# Reshaping a minibinder interface on a DUF3558 domain-containing protein

The target is a DUF3558 domain-containing protein from Nocardiaceae; the sequence shown may be one domain of it. The binder is a 63-residue minibinder.

Target sequence: MRKACLTAISVALLVGCSTDITGDAIADSPTDQTFDPCTIPDSTITAAGLDPASKDSMADKGYTTPGWTICGWEGPAGDPWYSFTVYFSETHTLEDVRGNPQNSDFSDVSIAGRTAVVYKVDIVDESDTCDVAFDTASGVATFTVLTLEAGIARSDVCDIAENHVRDVAMAFPAN

Starting binder sequence: MKFTQEELEKILEEVLRDTKFFRTYRRAGTLEEAETKDGKVVFRFSNGFEIEISEELAEELLK

Predicted starting complex, target first:
Amino acid sequence: MRKACLTAISVALLVGCSTDITGDAIADSPTDQTFDPCTIPDSTITAAGLDPASKDSMADKGYTTPGWTICGWEGPAGDPWYSFTVYFSETHTLEDVRGNPQNSDFSDVSIAGRTAVVYKVDIVDESDTCDVAFDTASGVATFTVLTLEAGIARSDVCDIAENHVRDVAMAFPAN
Amino acid sequence: MKFTQEELEKILEEVLRDTKFFRTYRRAGTLEEAETKDGKVVFRFSNGFEIEISEELAEELLK
């Protein structure tokens, strides 16, 4: 019986950030979310080799996921065998990612000039999934490549994840 | 009260099947709690991840 309302209200307090003095340039930032992964342009998704028509938004389906905004696509376009899912949180941190006991095998990498981590989630076969995460000034982004079926990987899923993160990284807030 | 435990489990299965959310469930750990609260169905997972849907949508998923 905790006052989770206070945490949610704290997030809602950012709603008032449209006040006068800071508003000279704020009109072009109409949301309190600093980033929604579903706003990644279709042209960026197509250039990455993913299928923009496969876009899947939890929010558009009526599923609320407190603390996370989630959007996904399938790839490669035309003959998909994996999903690429993007998670963004203004309230979670890369420390939370590193501290999650289901996450292991962390490697520090540089992707598109960002310091990122590549890791495994201990829920499925490691050849079926690979995760990437990086911090931004506005929150943490995490990315999952996961095969659509068990045991069908056609190439290294971590290579796919890193390449897709590289292709979409410019759409994310700066760090 | 609105849904039995068996119905809540089926609702979650339908949510996970509906979209790529099946992958989200795999990352969230194990289901710790499923309940109806304040006109919503809430699923809470062992690593703190939550999914909320309206009771209306939950009823639709059971059809």

The complexes were modelled, and every change in binding described here is a prediction, not a measurement.

## The site and the starting contacts

The target offered a mixed surface. Y63, M58, W68, I70 and Y87 supplied aromatic and apolar area, K61 a positive charge, and D56, E74, D125 and D131 negative ones. The binder met it with three helices, a loop and a strand. On helix 1, V15 packed on Y63, and D18 formed a salt bridge with K61. R27 on helix 2 paired with D131. On strand 3, F49 lay against T65, W68 and I70, while the backbone of E52 hydrogen-bonded with that of T64. The starting design was the first incumbent.

## Helix 2 and strand 3

The first candidate carried R26I and A28L on helix 2, with F49Y and E52S on strand 3. Its predicted binding was reduced, so the incumbent stayed. I26 lost the packing of R26 on V124, and Y49 kept only a marginal contact with W68. S52 retained the backbone bond to T64 but not the packing on P66. L28, like A28, only grazed Q102. The weakened strand packing may have contributed, though the pose also shifted and the four substitutions were not separated.

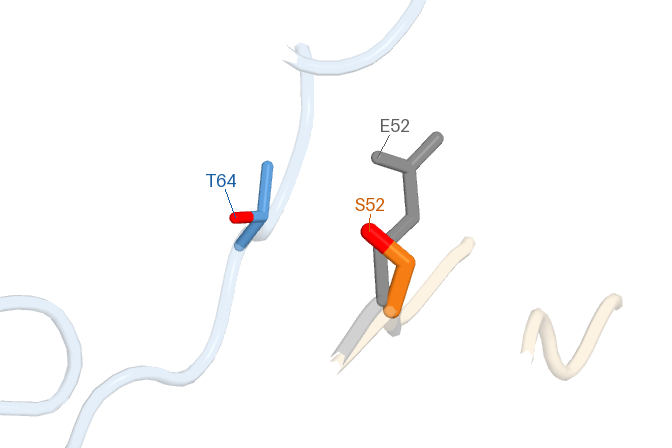
E52S beside the target's T64, with the old side chain in gray, the new one in orange and the target residue in blue. Throughout, dashed lines are the polar contacts of just the one model drawn; the text follows the consensus of the predictions, so the two can differ.

The next candidate combined R26Q and R27K on helix 2 with L61K on helix 3. The modelled interaction became stronger, and all three substitutions were carried forward. Q26 packed on I123 instead of V124. K27 kept the salt bridge with D131 and the packing on Y87, exchanging its packing on T144 for a hydrogen bond. The binder's K61, where leucine had hardly reached the target, now hydrogen-bonded to and packed on Y63. These added polar contacts probably helped, but no single substitution can take the credit.

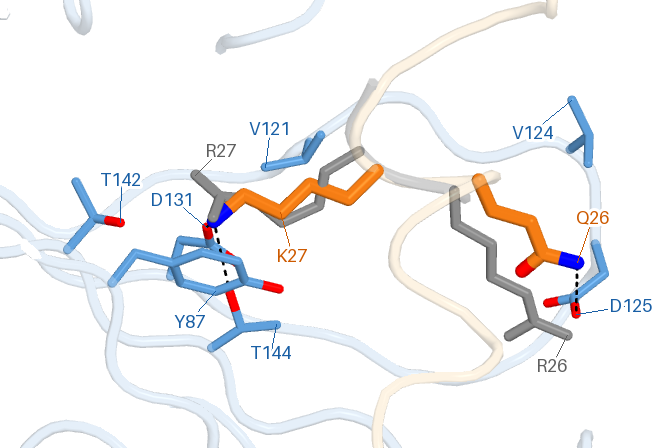
R27K and R26Q near the target's Y87, V121, V124, D125, D131, T142 and T144.

K20M on helix 1, R23Y in the loop and A28G on helix 2 came next. Predicted binding was essentially unchanged, and the incumbent was retained. M20 kept its backbone hydrogen bond to D56 but lost packing on S54, D56 and E74. R23 had bridged to D125, bonded to S127 and the backbone of L148, and packed on L146; Y23 held none of this. The contacts do not explain why such a loss was computed to be neutral.

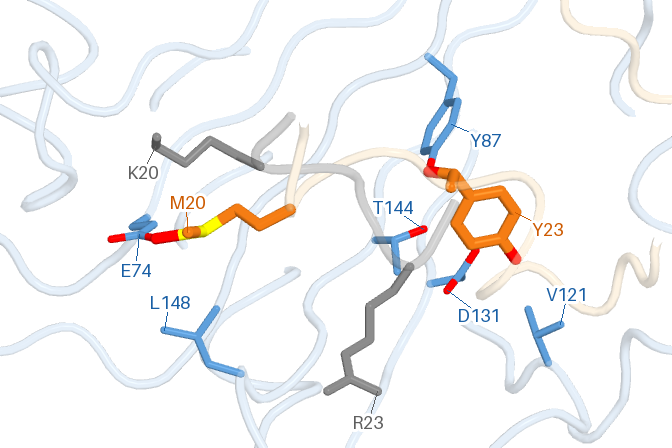
R23Y and K20M, with the target's E74, Y87, V121, D131, T144 and L148.

## Helix 1 at K61, with strand 3

Another candidate joined D18Y on helix 1, T24I on helix 2 and N47H in a loop. It was predicted to be strongly deleterious and was dropped. D18 had formed a salt bridge with the target's K61 and a hydrogen bond to Y63; Y18 came only marginally close to D56 and K61. I24 touched Y87 as lightly as T24 had, while H47 kept the bond to Q102 and added packing on P101. The likeliest reason is that tyrosine has no negative charge to pair with K61.

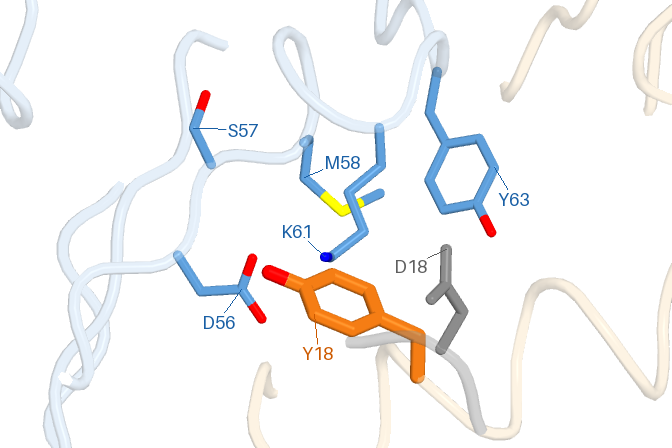
D18Y at the target's D56, S57, M58, K61 and Y63.

D18K on helix 1 was then paired with E50D on strand 3. This was computed to be unfavorable, and the incumbent stood. K18 had no lasting contact with the target. D50 gave up the packing of E50 on P66, although its backbone gained a hydrogen bond to T65. A positive side chain facing the target's K61 would be expected to repel it, which may explain part of the loss.

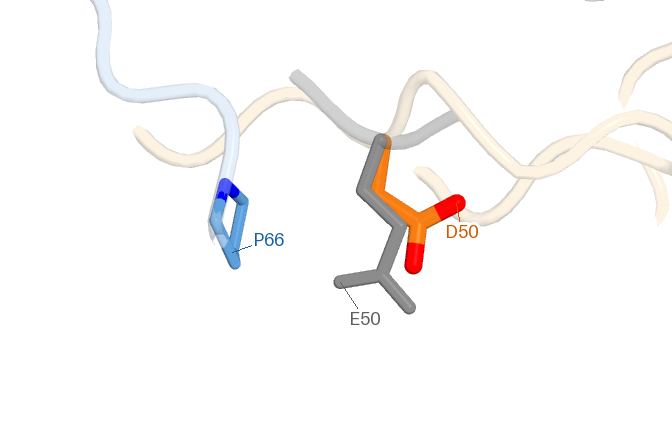
E50D beside the target's P66.

## The loop, helix 2 and helix 3

R23A in the loop, K27R on helix 2 and L57Y on helix 3 were tried together. The result was a large predicted loss, and none was kept. A23 lost every contact of R23, including the salt bridge with D125. R27 moved its own salt bridge from D131 to D125, and Y57 no longer packed firmly on G62 and Y63. Alanine is too small and uncharged to replace arginine's contacts, but the pose shifted as well, so the cause remains shared.

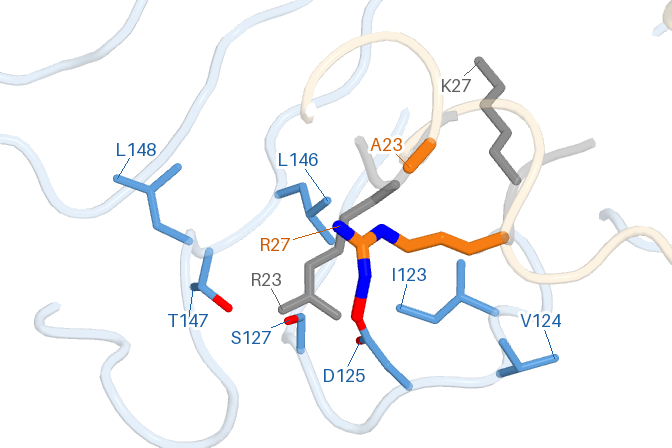
K27R and R23A near the target's I123, V124, D125, S127, L146, T147 and L148.

## Helix 1 and the strand face

D18Y returned, this time with F49Y on strand 3. Predicted binding was greatly reduced, and the incumbent held. The model did not settle on a trustworthy placement, so the new contacts at either position cannot be read. What was at stake was the pairing of D18 with K61 and the packing of F49 on T65, W68 and I70. Losing the negative charge at 18 is again a plausible contributor.

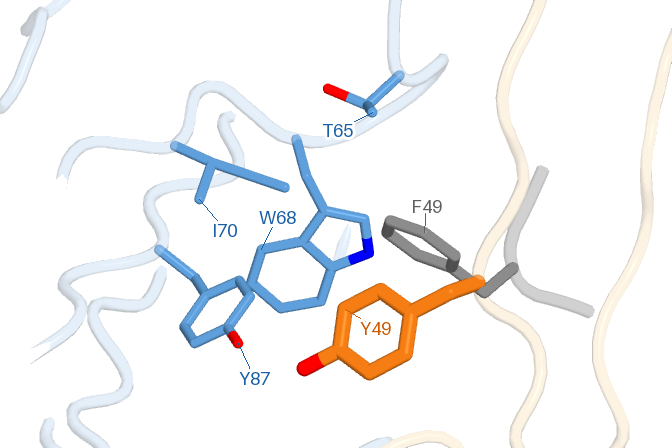
F49Y with the target's T65, W68, I70 and Y87.

V15Y and F22Y, both on helix 1, made up another candidate. The modelled interaction became much weaker, and it was set aside. Y15 still packed on Y63 and added M58, whereas position 22 had no lasting contact before or after. The binder's K61 lost its packing on Y63. Perhaps the bulkier residue at 15 disturbed its surroundings, but the contacts alone do not account for so large a drop.

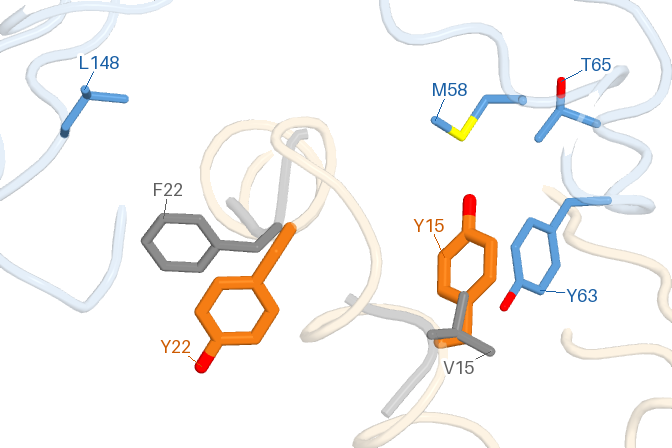
V15Y and F22Y near the target's M58, Y63, T65 and L148.

Then came T19V and F21R on helix 1, K37V on strand 1 and E52I on strand 3. Predicted binding improved, and all four were carried forward. V19 kept M58 and Y63 and added packing on the target's K61. F21 had packed on several residues, among them M58 and I70; R21 instead formed salt bridges with D56 and E74. Neighboring F22 now packed on D56, G72 and T85. I52 kept the contacts of E52, and position 37 touched nothing. Arginine's positive charge suits the acidic pair, a likely but unisolated source of the gain.

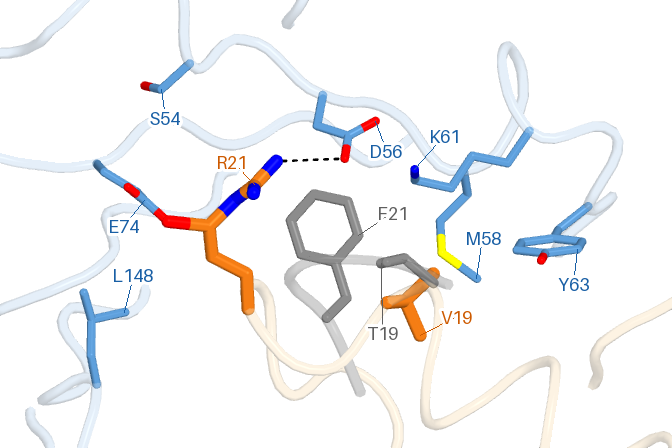
F21R and T19V with the target's S54, D56, M58, K61, Y63, E74 and L148.

## Positions 21 and 22

F22K on helix 1, I52Y on strand 3 and K61R on helix 3 followed. Together they were predicted to be deleterious, and the incumbent remained. F22 had packed on D56, S57, C71, G72 and T85, but K22 held no steady contact. Y52 kept the backbone bond to T64 and the packing on P66, and R61 kept only the hydrogen bond to Y63. Replacing an aromatic ring with a charged, flexible chain probably cost packing, though the pose also moved.

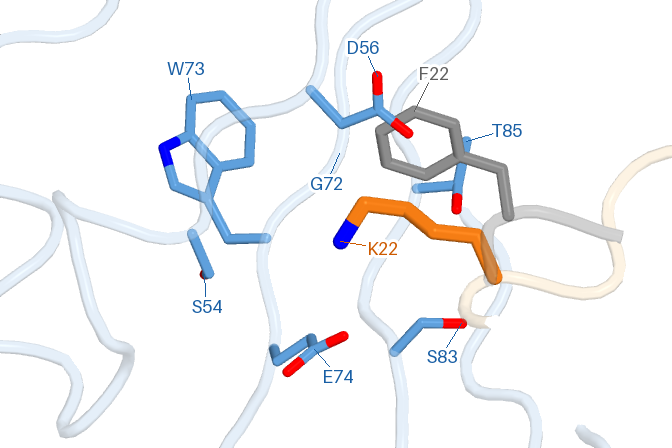
F22K at the target's S54, D56, G72, W73, E74, S83 and T85.

The helix 1 substitutions R21H and F22D were tested as a pair. They gave a predicted loss, and neither was kept. H21 lost both salt bridges, with D56 and E74, and merely approached S83. D22 stayed only loosely near D56 and T85. An acidic residue close to the target's D56 is a poor charge match, which may have added to the lost packing.

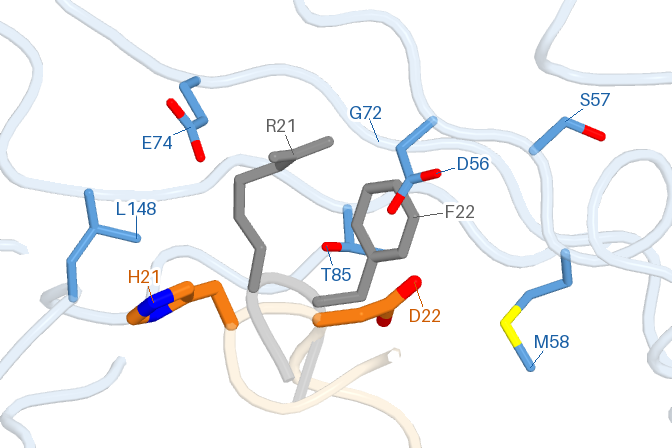
R21H and F22D near the target's D56, S57, M58, G72, E74, T85 and L148.

## The acidic flank and the aromatic strand

R23W in the loop was joined by T24S and K27R on helix 2 and E50S on strand 3. The change was predicted to be about neutral, so the incumbent was retained. W23 lost the salt bridge with D125, and R27 lost its contacts with Y87, D131 and T142. S24 made only slight contact, while S50 still packed on P66. The contacts offer no clear reason why these losses cost so little in a shifted pose.

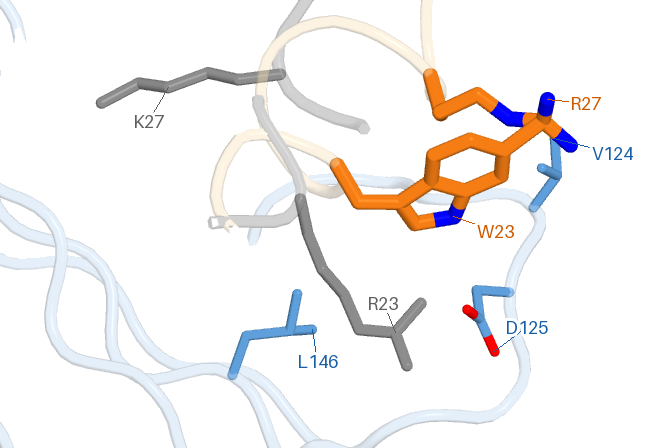
K27R and R23W near the target's V124, D125 and L146.

F22Y on helix 1 was combined with F49Y, E50D and I53R on strand 3. The candidate was computed to be highly unfavorable and was rejected. Y22 gained a hydrogen bond to D56 and kept much of its packing. Y49, however, held only W68 and lost T65 and I70; D50 barely reached P66, and R53 still packed on Y63. V19 and L57 also lost packing on Y63. Tyrosine's polar hydroxyl may suit the apolar strand site poorly, but the effects were not separated.

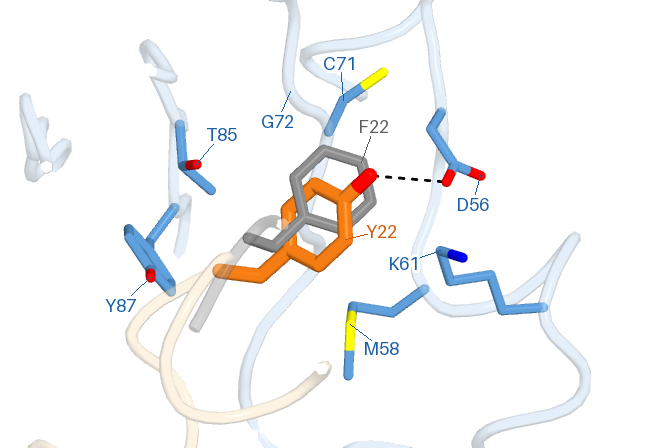
F22Y with the target's D56, M58, K61, C71, G72, T85 and Y87.

F49W on strand 3 was paired with K63Q at the binder's end. Predicted binding improved, and both were carried forward. W49 kept the packing on T65 and W68 and exchanged I70 for Y87. Position 63 touched nothing before or after. Elsewhere, R21 gained packing on L148 and F22 on W73. The larger aromatic surface of tryptophan is the likelier source of the gain, although it was not tested alone.

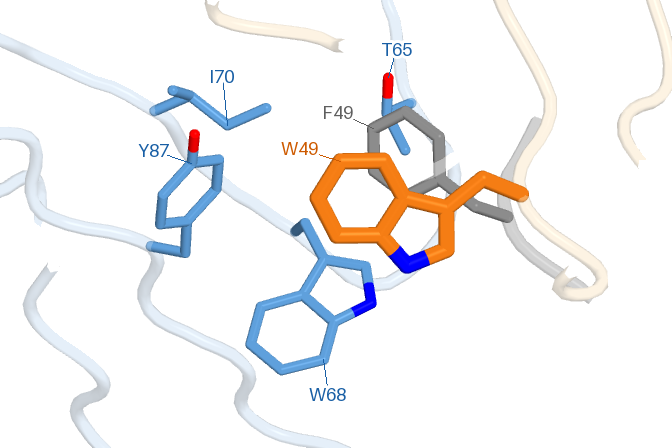
F49W against the target's T65, W68, I70 and Y87.

## Helix 1, helix 2 and strand 3 together

V15F on helix 1, R23H in the loop and K27E on helix 2 formed another candidate. It brought a large predicted loss, leaving the incumbent in place. F15 kept Y63 and added M58. H23 retained only the packing on L146, and E27 lost the salt bridge with D131 and sat near D125. A negative side chain beside an acidic patch should be repelled, a reasonable partial explanation. D18 also lost its salt bridge with the target's K61 as the pose shifted.

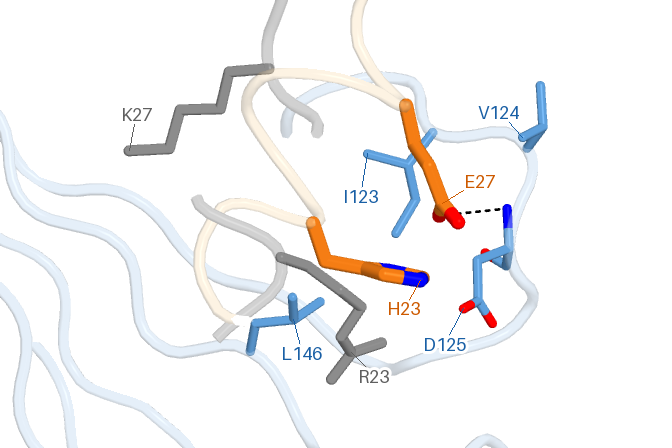
K27E and R23H near the target's I123, V124, D125 and L146.

Y25E and Q26P on helix 2 were tried with W49F and I52E on strand 3. The modelled interaction became far weaker, and the incumbent stood. E25 lost the packing of Y25 on M58 and Y63. P26 still packed on I123, F49 returned to T65, W68 and I70, and E52 kept the contacts of I52. A charged glutamate is a poor substitute for an aromatic ring against M58 and Y63, which may explain part of the drop.

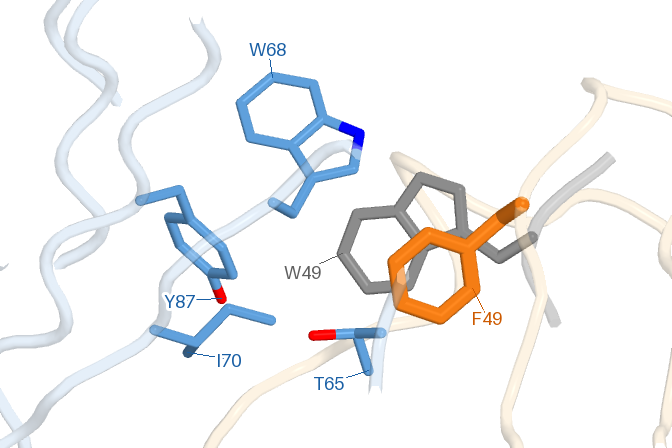
W49F with the target's T65, W68, I70 and Y87.

## The resulting design

The best design overall was the candidate that introduced F49W and K63Q. It also carried T19V, F21R, R26Q, R27K, K37V, E52I and L61K, and was predicted to bind far better than the start.

Final binder sequence: MKFTQEELEKILEEVLRDVKRFRTYQKAGTLEEAETVDGKVVFRFSNGWEIIISEELAEEKLQ

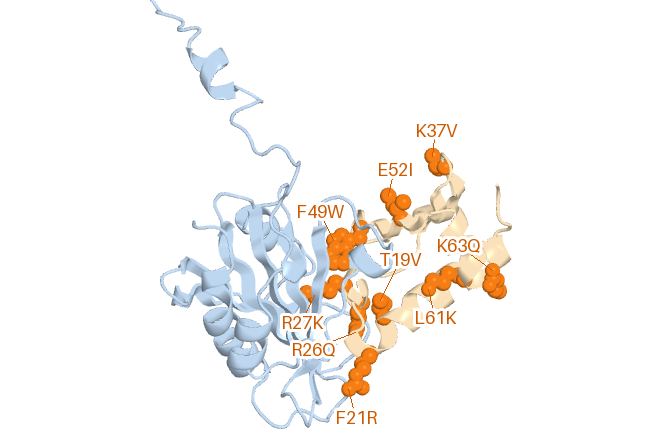
The whole final complex, with the target in pale blue, the binder in pale orange and the side chains that differ from the start as orange spheres.

## What this target wants from a binder

The predictions favor a negative side chain at 18, facing the target's K61: every candidate with tyrosine or lysine there lost ground. They favor a positive one at 21, near D56 and E74, and at 27, near D131. Lysine is the favored choice at 27; arginine appeared in both a neutral and a much weaker candidate, and glutamate only in a much weaker one.

Position 49 favors a broad aromatic, with tryptophan ahead of phenylalanine and tyrosine best avoided. Phenylalanine is favored at 22, over lysine, aspartate or tyrosine. At 15, compact valine is favored over larger aromatics, and at 25 tyrosine over glutamate. Isoleucine at 52 accompanied a gain, but the backbone bond to T64 persisted with every residue tried there. Lysine at 61 is favored for its contacts with Y63.

Position 23 calls for caution: arginine made many contacts, yet tyrosine and tryptophan appeared in neutral candidates, while alanine and histidine appeared in much weaker ones. Nearly all these substitutions came in combination, so each preference is a lead to test singly, not a settled rule.